The starting design is a 93-residue minibinder that lays its second helix across the strands of its target, a DUF6314 domain-containing protein from Gammaproteobacteria.

Target: MTDIIRITQRLASIARISFTSCSGERSQCAWSGSGQGSVEVGRDPDGLRFHEQGHFRLDRGDAEVAFRNVYRWALHDEHIGLYHERRGKAHAVWLFDLVTSAEEGVLVARDAHLCGDDRYSARLSLRDDGVDLDWRISGPRKDERLYYRYRQ

Starting design: FDEPVEVNLIGLTVTAFDVEPTDDPNVFIVVVEVKDEDGDTYRYRIRADLRTLGITPDPSSPNNLEELLESLSNADLASFVRFVFSKVLEYLQ

This is the structural model for those sequences.
Amino acid sequence: MTDIIRITQRLASIARISFTSCSGERSQCAWSGSGQGSVEVGRDPDGLRFHEQGHFRLDRGDAEVAFRNVYRWALHDEHIGLYHERRGKAHAVWLFDLVTSAEEGVLVARDAHLCGDDRYSARLSLRDDGVDLDWRISGPRKDERLYYRYRQ
Amino acid sequence: FDEPVEVNLIGLTVTAFDVEPTDDPNVFIVVVEVKDEDGDTYRYRIRADLRTLGITPDPSSPNNLEELLESLSNADLASFVRFVFSKVLEYLQ
Repeated sequence: MTDIIRITQRLASIARISFTSCSGERSQCAWSGSGQGSVEVGRDPDGLRFHEQGHFRLDRGDAEVAFRNVYRWALHDEHIGLYHERRGKAHAVWLFDLVTSAEEGVLVARDAHLCGDDRYSARLSLRDDGVDLDWRISGPRKDERLYYRYRQ
Repeated sequence: FDEPVEVNLIGLTVTAFDVEPTDDPNVFIVVVEVKDEDGDTYRYRIRADLRTLGITPDPSSPNNLEELLESLSNADLASFVRFVFSKVLEYLQ
């Protein structure tokens, strides 16, 4: 059973999300934050849709902002494409393609893809009760690291 | 990237957070009200241009906070929130 098949099966069972964000690897994380929420998985012929909602907070204060997202995992034989479906399928933004790696149970973004001026890298790891997604967006106007924990 | 630590958010309470659209679908006025530990209230109107934040414009043209949040990925949300509160801290100085 390939890692793509194993991860696809795990994605179908996800119900919860938590994530953290942090500015840069060397920073003091003055602007770190966290989110938590729920995931409702929708199915269609070419993949899975994660309907995510919850709340995001900066770690340094009481600020809380609701989030609601739809991510589509487009399933293919040799890769998984990840899309952010904004306010409808017609406006989906491709983020990156995940491919197998030398490490068992780990998919990685195929060669740091450029979306406009931004560079994406990502690592998706199979866990006993979910998957972890570590991804980074770096470019002239942003440099964000997000550590996602998707759980059953 | 180093984040300056001049004034942190500890001791600030956000009492209002909203957005107003403009004639430019990429530009919003963020309305933020904070209260400090002394009970003093500060209200800011912050012009946020999504293009300068590296956020791809949403063709459906969000008109309010809920619609805007539905259009932002979690990475874009993190960038947006950081921008807003970095401006709040700048203005408090």

All structures and outcomes here come from computation, and none from experiment. Along that helix, the binder's N74 hydrogen-bonds to target N69, Y71 and Y148, while its L77, A78, V81 and F85 cover a hydrophobic patch formed by target F56, L58, V65 and F67. Glutamates on the binder's first helix pair with target R68 and R87. Each step makes substitutions in the parent, the best binder so far.

What happens with N to T at position 74? It is predicted to be harmless but no help, and the parent stays. Threonine, also small and polar, keeps the hydrogen bonds to target N69, Y71 and Y148 and the packing against F19. It reaches target L146 too, without evident benefit.

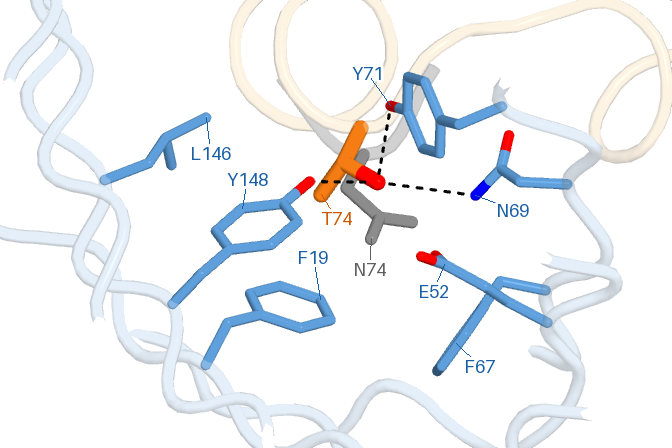
N to T at position 74, with the old side chain gray, the new one orange and target residues, including N69, Y71 and Y148, blue. Each close-up shows one of several predicted models, with close polar atoms joined by dashes; only those that persist from model to model count as bonds in the text.

What about S to N at position 73 with R to Y at position 82? Predicted affinity increases, and this becomes the parent. Binder N73 adds target Y71 and W135 to serine's contact with H84. Binder R82 lay against target W31 and formed a salt bridge with E144. Tyrosine gives up the charge but spreads over target W31, S32, F56 and L58, and hydrogen-bonds to S21 and the G33 backbone. A ring with a polar tip seems to suit this mixed surface, though neither substitution can claim the credit alone.

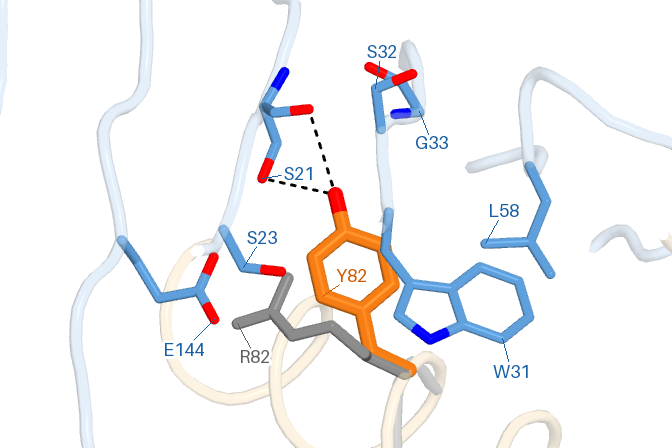
R to Y at position 82, among target S21, W31, G33, L58 and E144.

How does P to I at position 59 fare? It brings a large predicted gain and is carried forward. Proline touched target H91, whereas isoleucine has no lasting partner. The binder shifts, so that its N8 hydrogen-bonds to target K142 and its I10 meets target V93 and H113, while its L9 and V14 leave target W31 and A63. Removing proline may let the loop resettle, but no contact of the isoleucine explains the result.

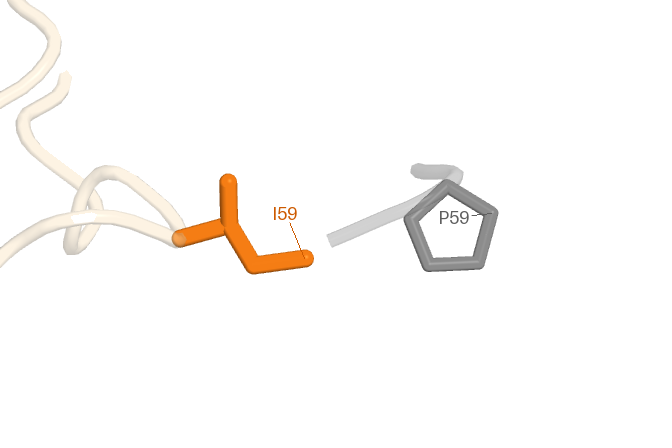
P to I at position 59, with the old binder laid onto the new pose.

What does E to L at position 70 do? Predicted affinity decreases sharply, so the parent stands. The glutamate formed a salt bridge with target R87, which leucine cannot do. That may be the cause, but the variant cannot be placed reliably on the target, leaving its contacts unknown.

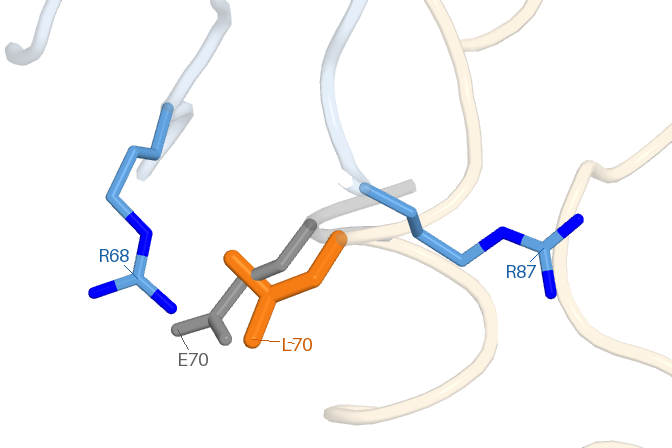
E to L at position 70, with target R68 and R87.

And S to A at position 71 with E to S at position 90? The pair is predicted to be very harmful and is dropped. Binder S71 only grazed target H84 and R86, and alanine makes a backbone hydrogen bond to R86. Position 90 loses a faint contact with target Q28. Elsewhere, binder I10 leaves target H113, and binder Y82 loses its bond to the target's S21 backbone. These indirect changes may matter more than the local ones.

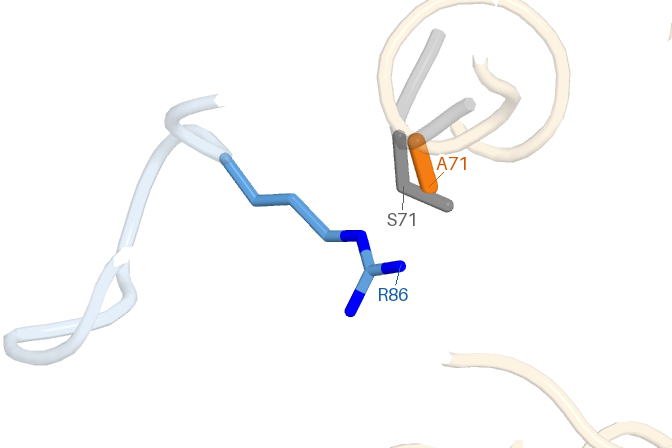
S to A at position 71, beside target R86.

What comes of combining I to P at position 59, S to E at position 60 and L to E at position 89? The set is predicted to be helpful and gives the new parent. Positions 59 and 60 have no stable hold on the target before or after, and E89 rests on target W31 as leucine did. Binder D76 now packs against target Y120, and binder Y82 trades target E144 for S23. No single cause is isolated, but proline's return shows that isoleucine at 59 is dispensable in this setting.

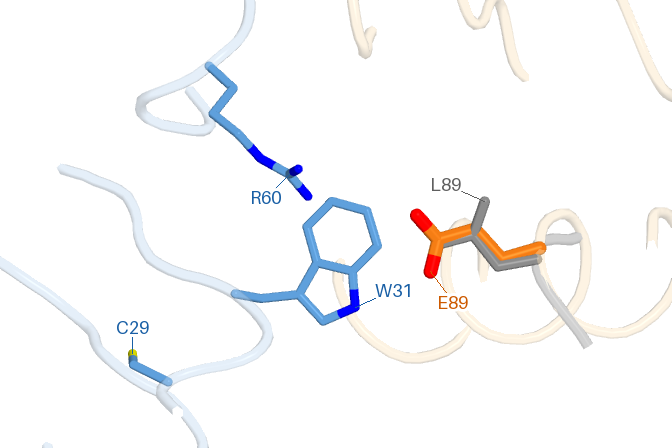
L to E at position 89, near target C29, W31 and R60.

Where does N to Q at position 73 lead? To a large predicted loss, so asparagine stays. Glutamine, longer by a methylene, still meets target Y71 and W135 and adds H84, so its own contacts do not explain the drop. Binder I10 loses target C115, however, and binder E37 loses its salt bridge to target R86. The extra length may disturb the wider fit.

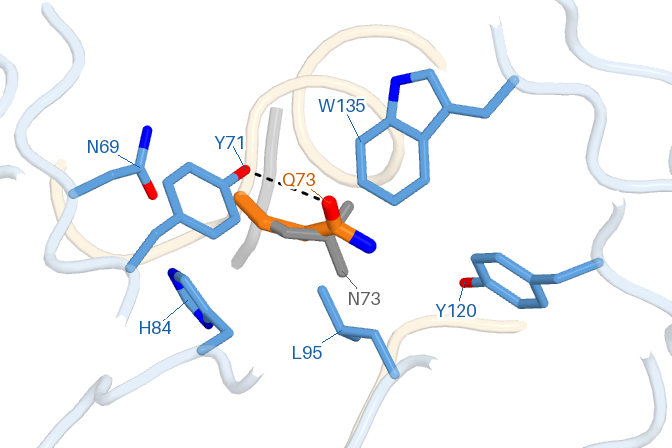
N to Q at position 73, among target Y71, H84 and W135.

What is the effect of T to L at position 52? Predicted affinity decreases greatly, and the parent is kept. The backbone of binder T52 hydrogen-bonded to the backbone of target D62 and A63, whereas leucine merely brushes target R141. The binder moves, taking its N8 off target C115 and K142 and its I10 off target H113. Threonine may favor the loop shape that backbone pairing needs.

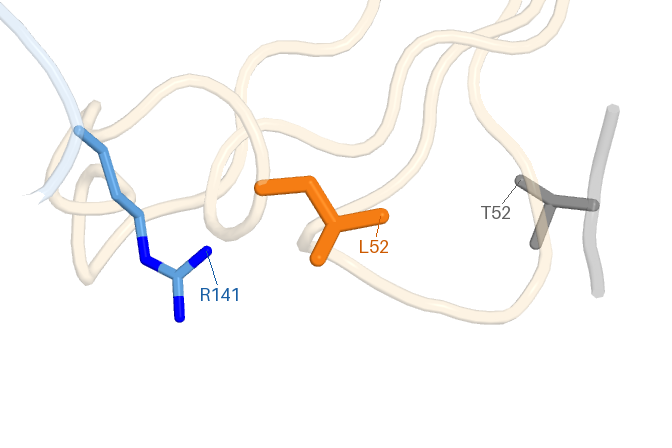
T to L at position 52, near target R141, with the old binder laid onto the new pose.

What if N to S at position 73, N to I at position 74 and Y to L at position 82 come together? The predicted loss is large, and none is kept. Serine only skims target N69, Y71 and H84 and no longer reaches W135. Isoleucine lies against the target's F19, F56 and F67 but loses asparagine's hydrogen bonds. Leucine retains target W31 and L58 without tyrosine's bonds to S21 and G33. The binder sits differently, plausibly because those polar groups helped to orient it.

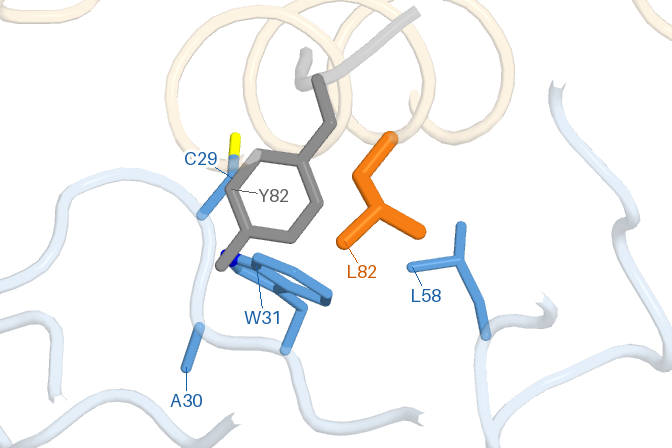
Y to L at position 82, near target W31 and L58, with the old binder laid onto the new pose.

How about L to H at position 9 with N to S at position 73? These are predicted to be strongly harmful, leaving the parent in place. Histidine settles against target K142, which leucine only grazed, while serine exchanges target Y71 and W135 for H84. Binder N8 and I10 also lose target C115. The result fits a preference for asparagine at 73, although histidine may share the blame.

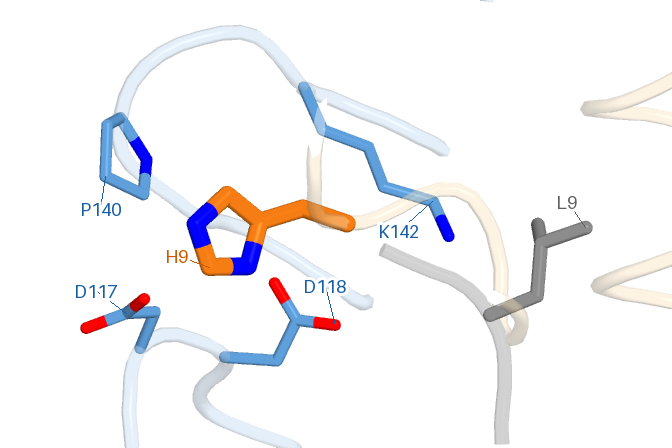
L to H at position 9, near target D117, D118 and K142, with the old binder laid onto the new pose.

What follows from I to L at position 10, A to R at position 75 and Y to L at position 82? Predicted affinity decreases steeply, and the set is discarded. In the parent, I10 lies against target H113, C115 and Y120, and A75 against target W135 and L146. Arginine may be too bulky for alanine's place, and leucine at 82 lacks tyrosine's ring and hydroxyl. With no dependable model of this complex, both reasons remain conjecture.

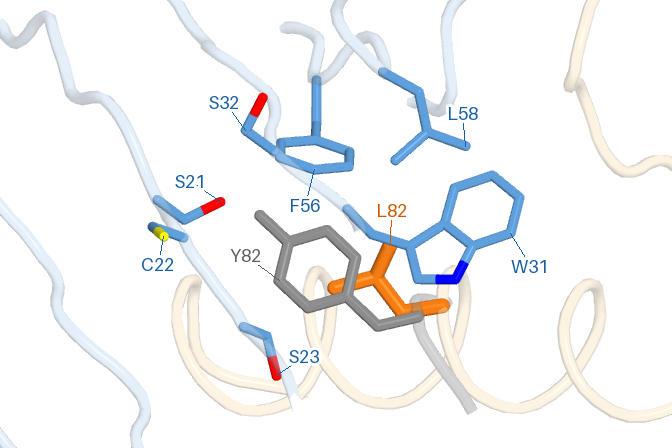
Y to L at position 82, with target S21, W31, F56 and L58.

How do V to L at position 5 and L to F at position 77 turn out? They give a large predicted loss and are not retained. Position 5 loses its backbone hydrogen bond to target R141. Phenylalanine presses on target F56, V65, A66 and F67, a patch leucine scarcely reached, yet the binder shifts and its N8 and I10 lose partners. Fuller packing in one place need not improve the whole interface.

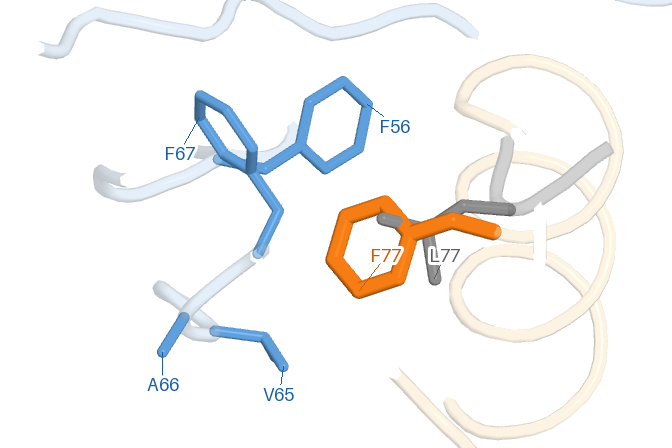
L to F at position 77, against target F56, V65, A66 and F67.

What of L to Q at position 53 with L to I at position 72? The combination is predicted to be very harmful, so the parent remains. Binder L53 covered target L58, R60 and G61, and the polar glutamine keeps only G61. Binder I72 gains a backbone hydrogen bond to target N69, but binder Y82 comes away from target S23 and F56. Lost hydrophobic packing is a likely contributor, though the substitutions are not tested separately.

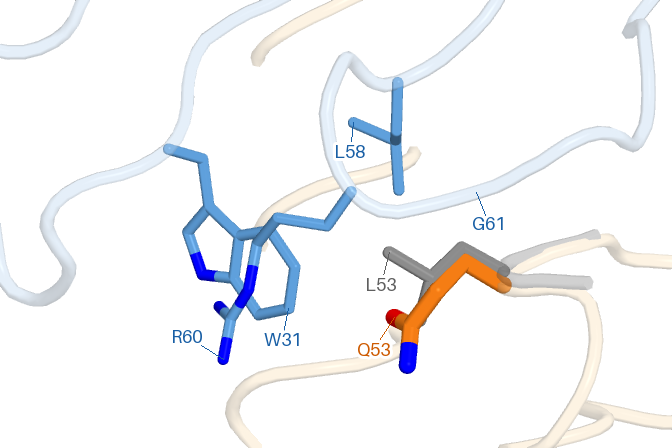
L to Q at position 53, near target W31, L58, R60 and G61.

What does T to K at position 52 bring? A large predicted loss, and threonine stays. Like leucine, lysine forfeits the backbone pairing with target D62 and A63 and just grazes R141 as the binder shifts. Since a charged and a hydrophobic replacement behave alike, what matters is probably threonine's short, branched shape or its hydroxyl.

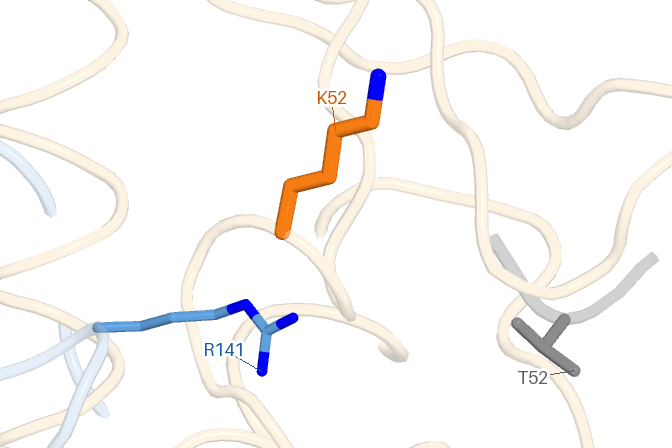
T to K at position 52, near target R141, with the old binder laid onto the new pose.

How does the design respond to N to E at position 8 with E to G at position 89? Predicted affinity decreases markedly, and neither is carried forward. Position 8 lets go of target C115 and K142, and position 89 of target W31. In the shifted binder, I10 also leaves target H113, C115 and Y120. Glycine has no side chain to pack and may loosen the helix, but either substitution could be responsible.

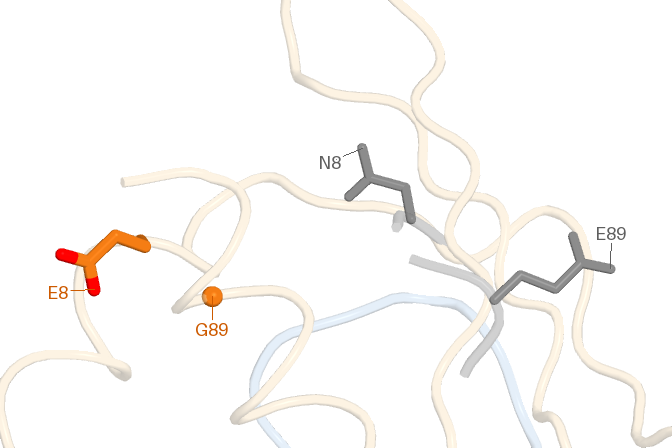
N to E at position 8 and E to G at position 89, with the old binder laid onto the new pose.

And L to E at position 9, I to L at position 10 and E to Y at position 70? Together they are predicted to be highly harmful, and the parent is unchanged. Binder E9 leans on target Y120, while L10 turns from isoleucine's site to target R86 and V93. Tyrosine lies along target A66, F67 and R68 and, like leucine earlier, cannot form the salt bridge to R87. The new packing apparently does not replace what is lost.

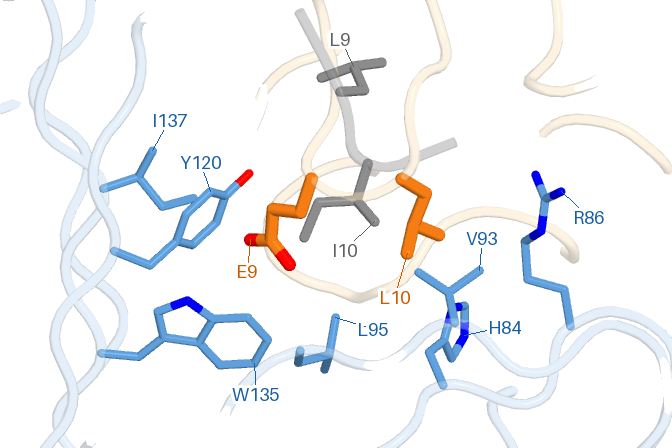
I to L at position 10 and L to E at position 9, with target R86, V93 and Y120.

The best design overall comes from the sixth step and shows a large predicted gain over the start. It carries S to E at position 60, S to N at position 73, R to Y at position 82 and L to E at position 89, and its interface is modelled with confidence.

Final design: FDEPVEVNLIGLTVTAFDVEPTDDPNVFIVVVEVKDEDGDTYRYRIRADLRTLGITPDPESPNNLEELLESLNNADLASFVYFVFSKVEEYLQ

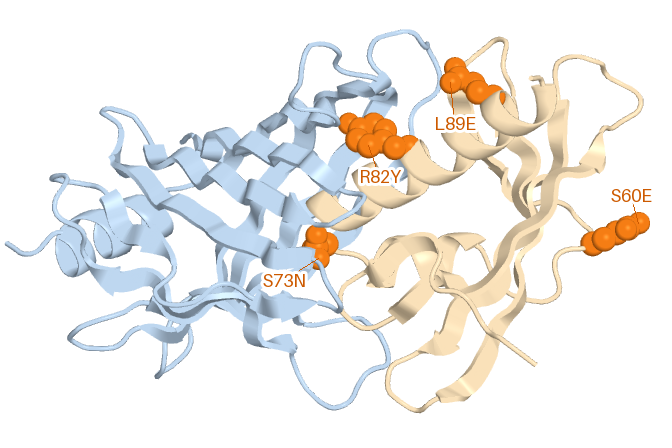
The final complex, with the target pale blue, the binder pale orange and side chains that differ from the start as orange spheres.

So what does this target want? The predictions favor a binder helix with hydrophobic A78, V81 and F85 over target W31, F56 and L58, and a tyrosine at 82 that both packs and hydrogen-bonds. At the head of that helix, they favor asparagine at 73 against target Y71 and W135, a small polar residue at 74, either asparagine or threonine, and probably a small one at 75.

Around this core, the favored binder keeps N8 and I10 by target C115, T52 paired with the target backbone at D62 and A63, a hydrophobic residue at 53, and an acidic one at 70 facing target R87. Several of these preferences rest on combined substitutions or on contacts alone. The clearest predicted warnings are against lengthening 73 to glutamine, putting leucine or lysine at 52, and exchanging the charge at 70 for leucine. More broadly, the predictions argue against adding local packing at the expense of the contacts that hold the rest of the binder in place.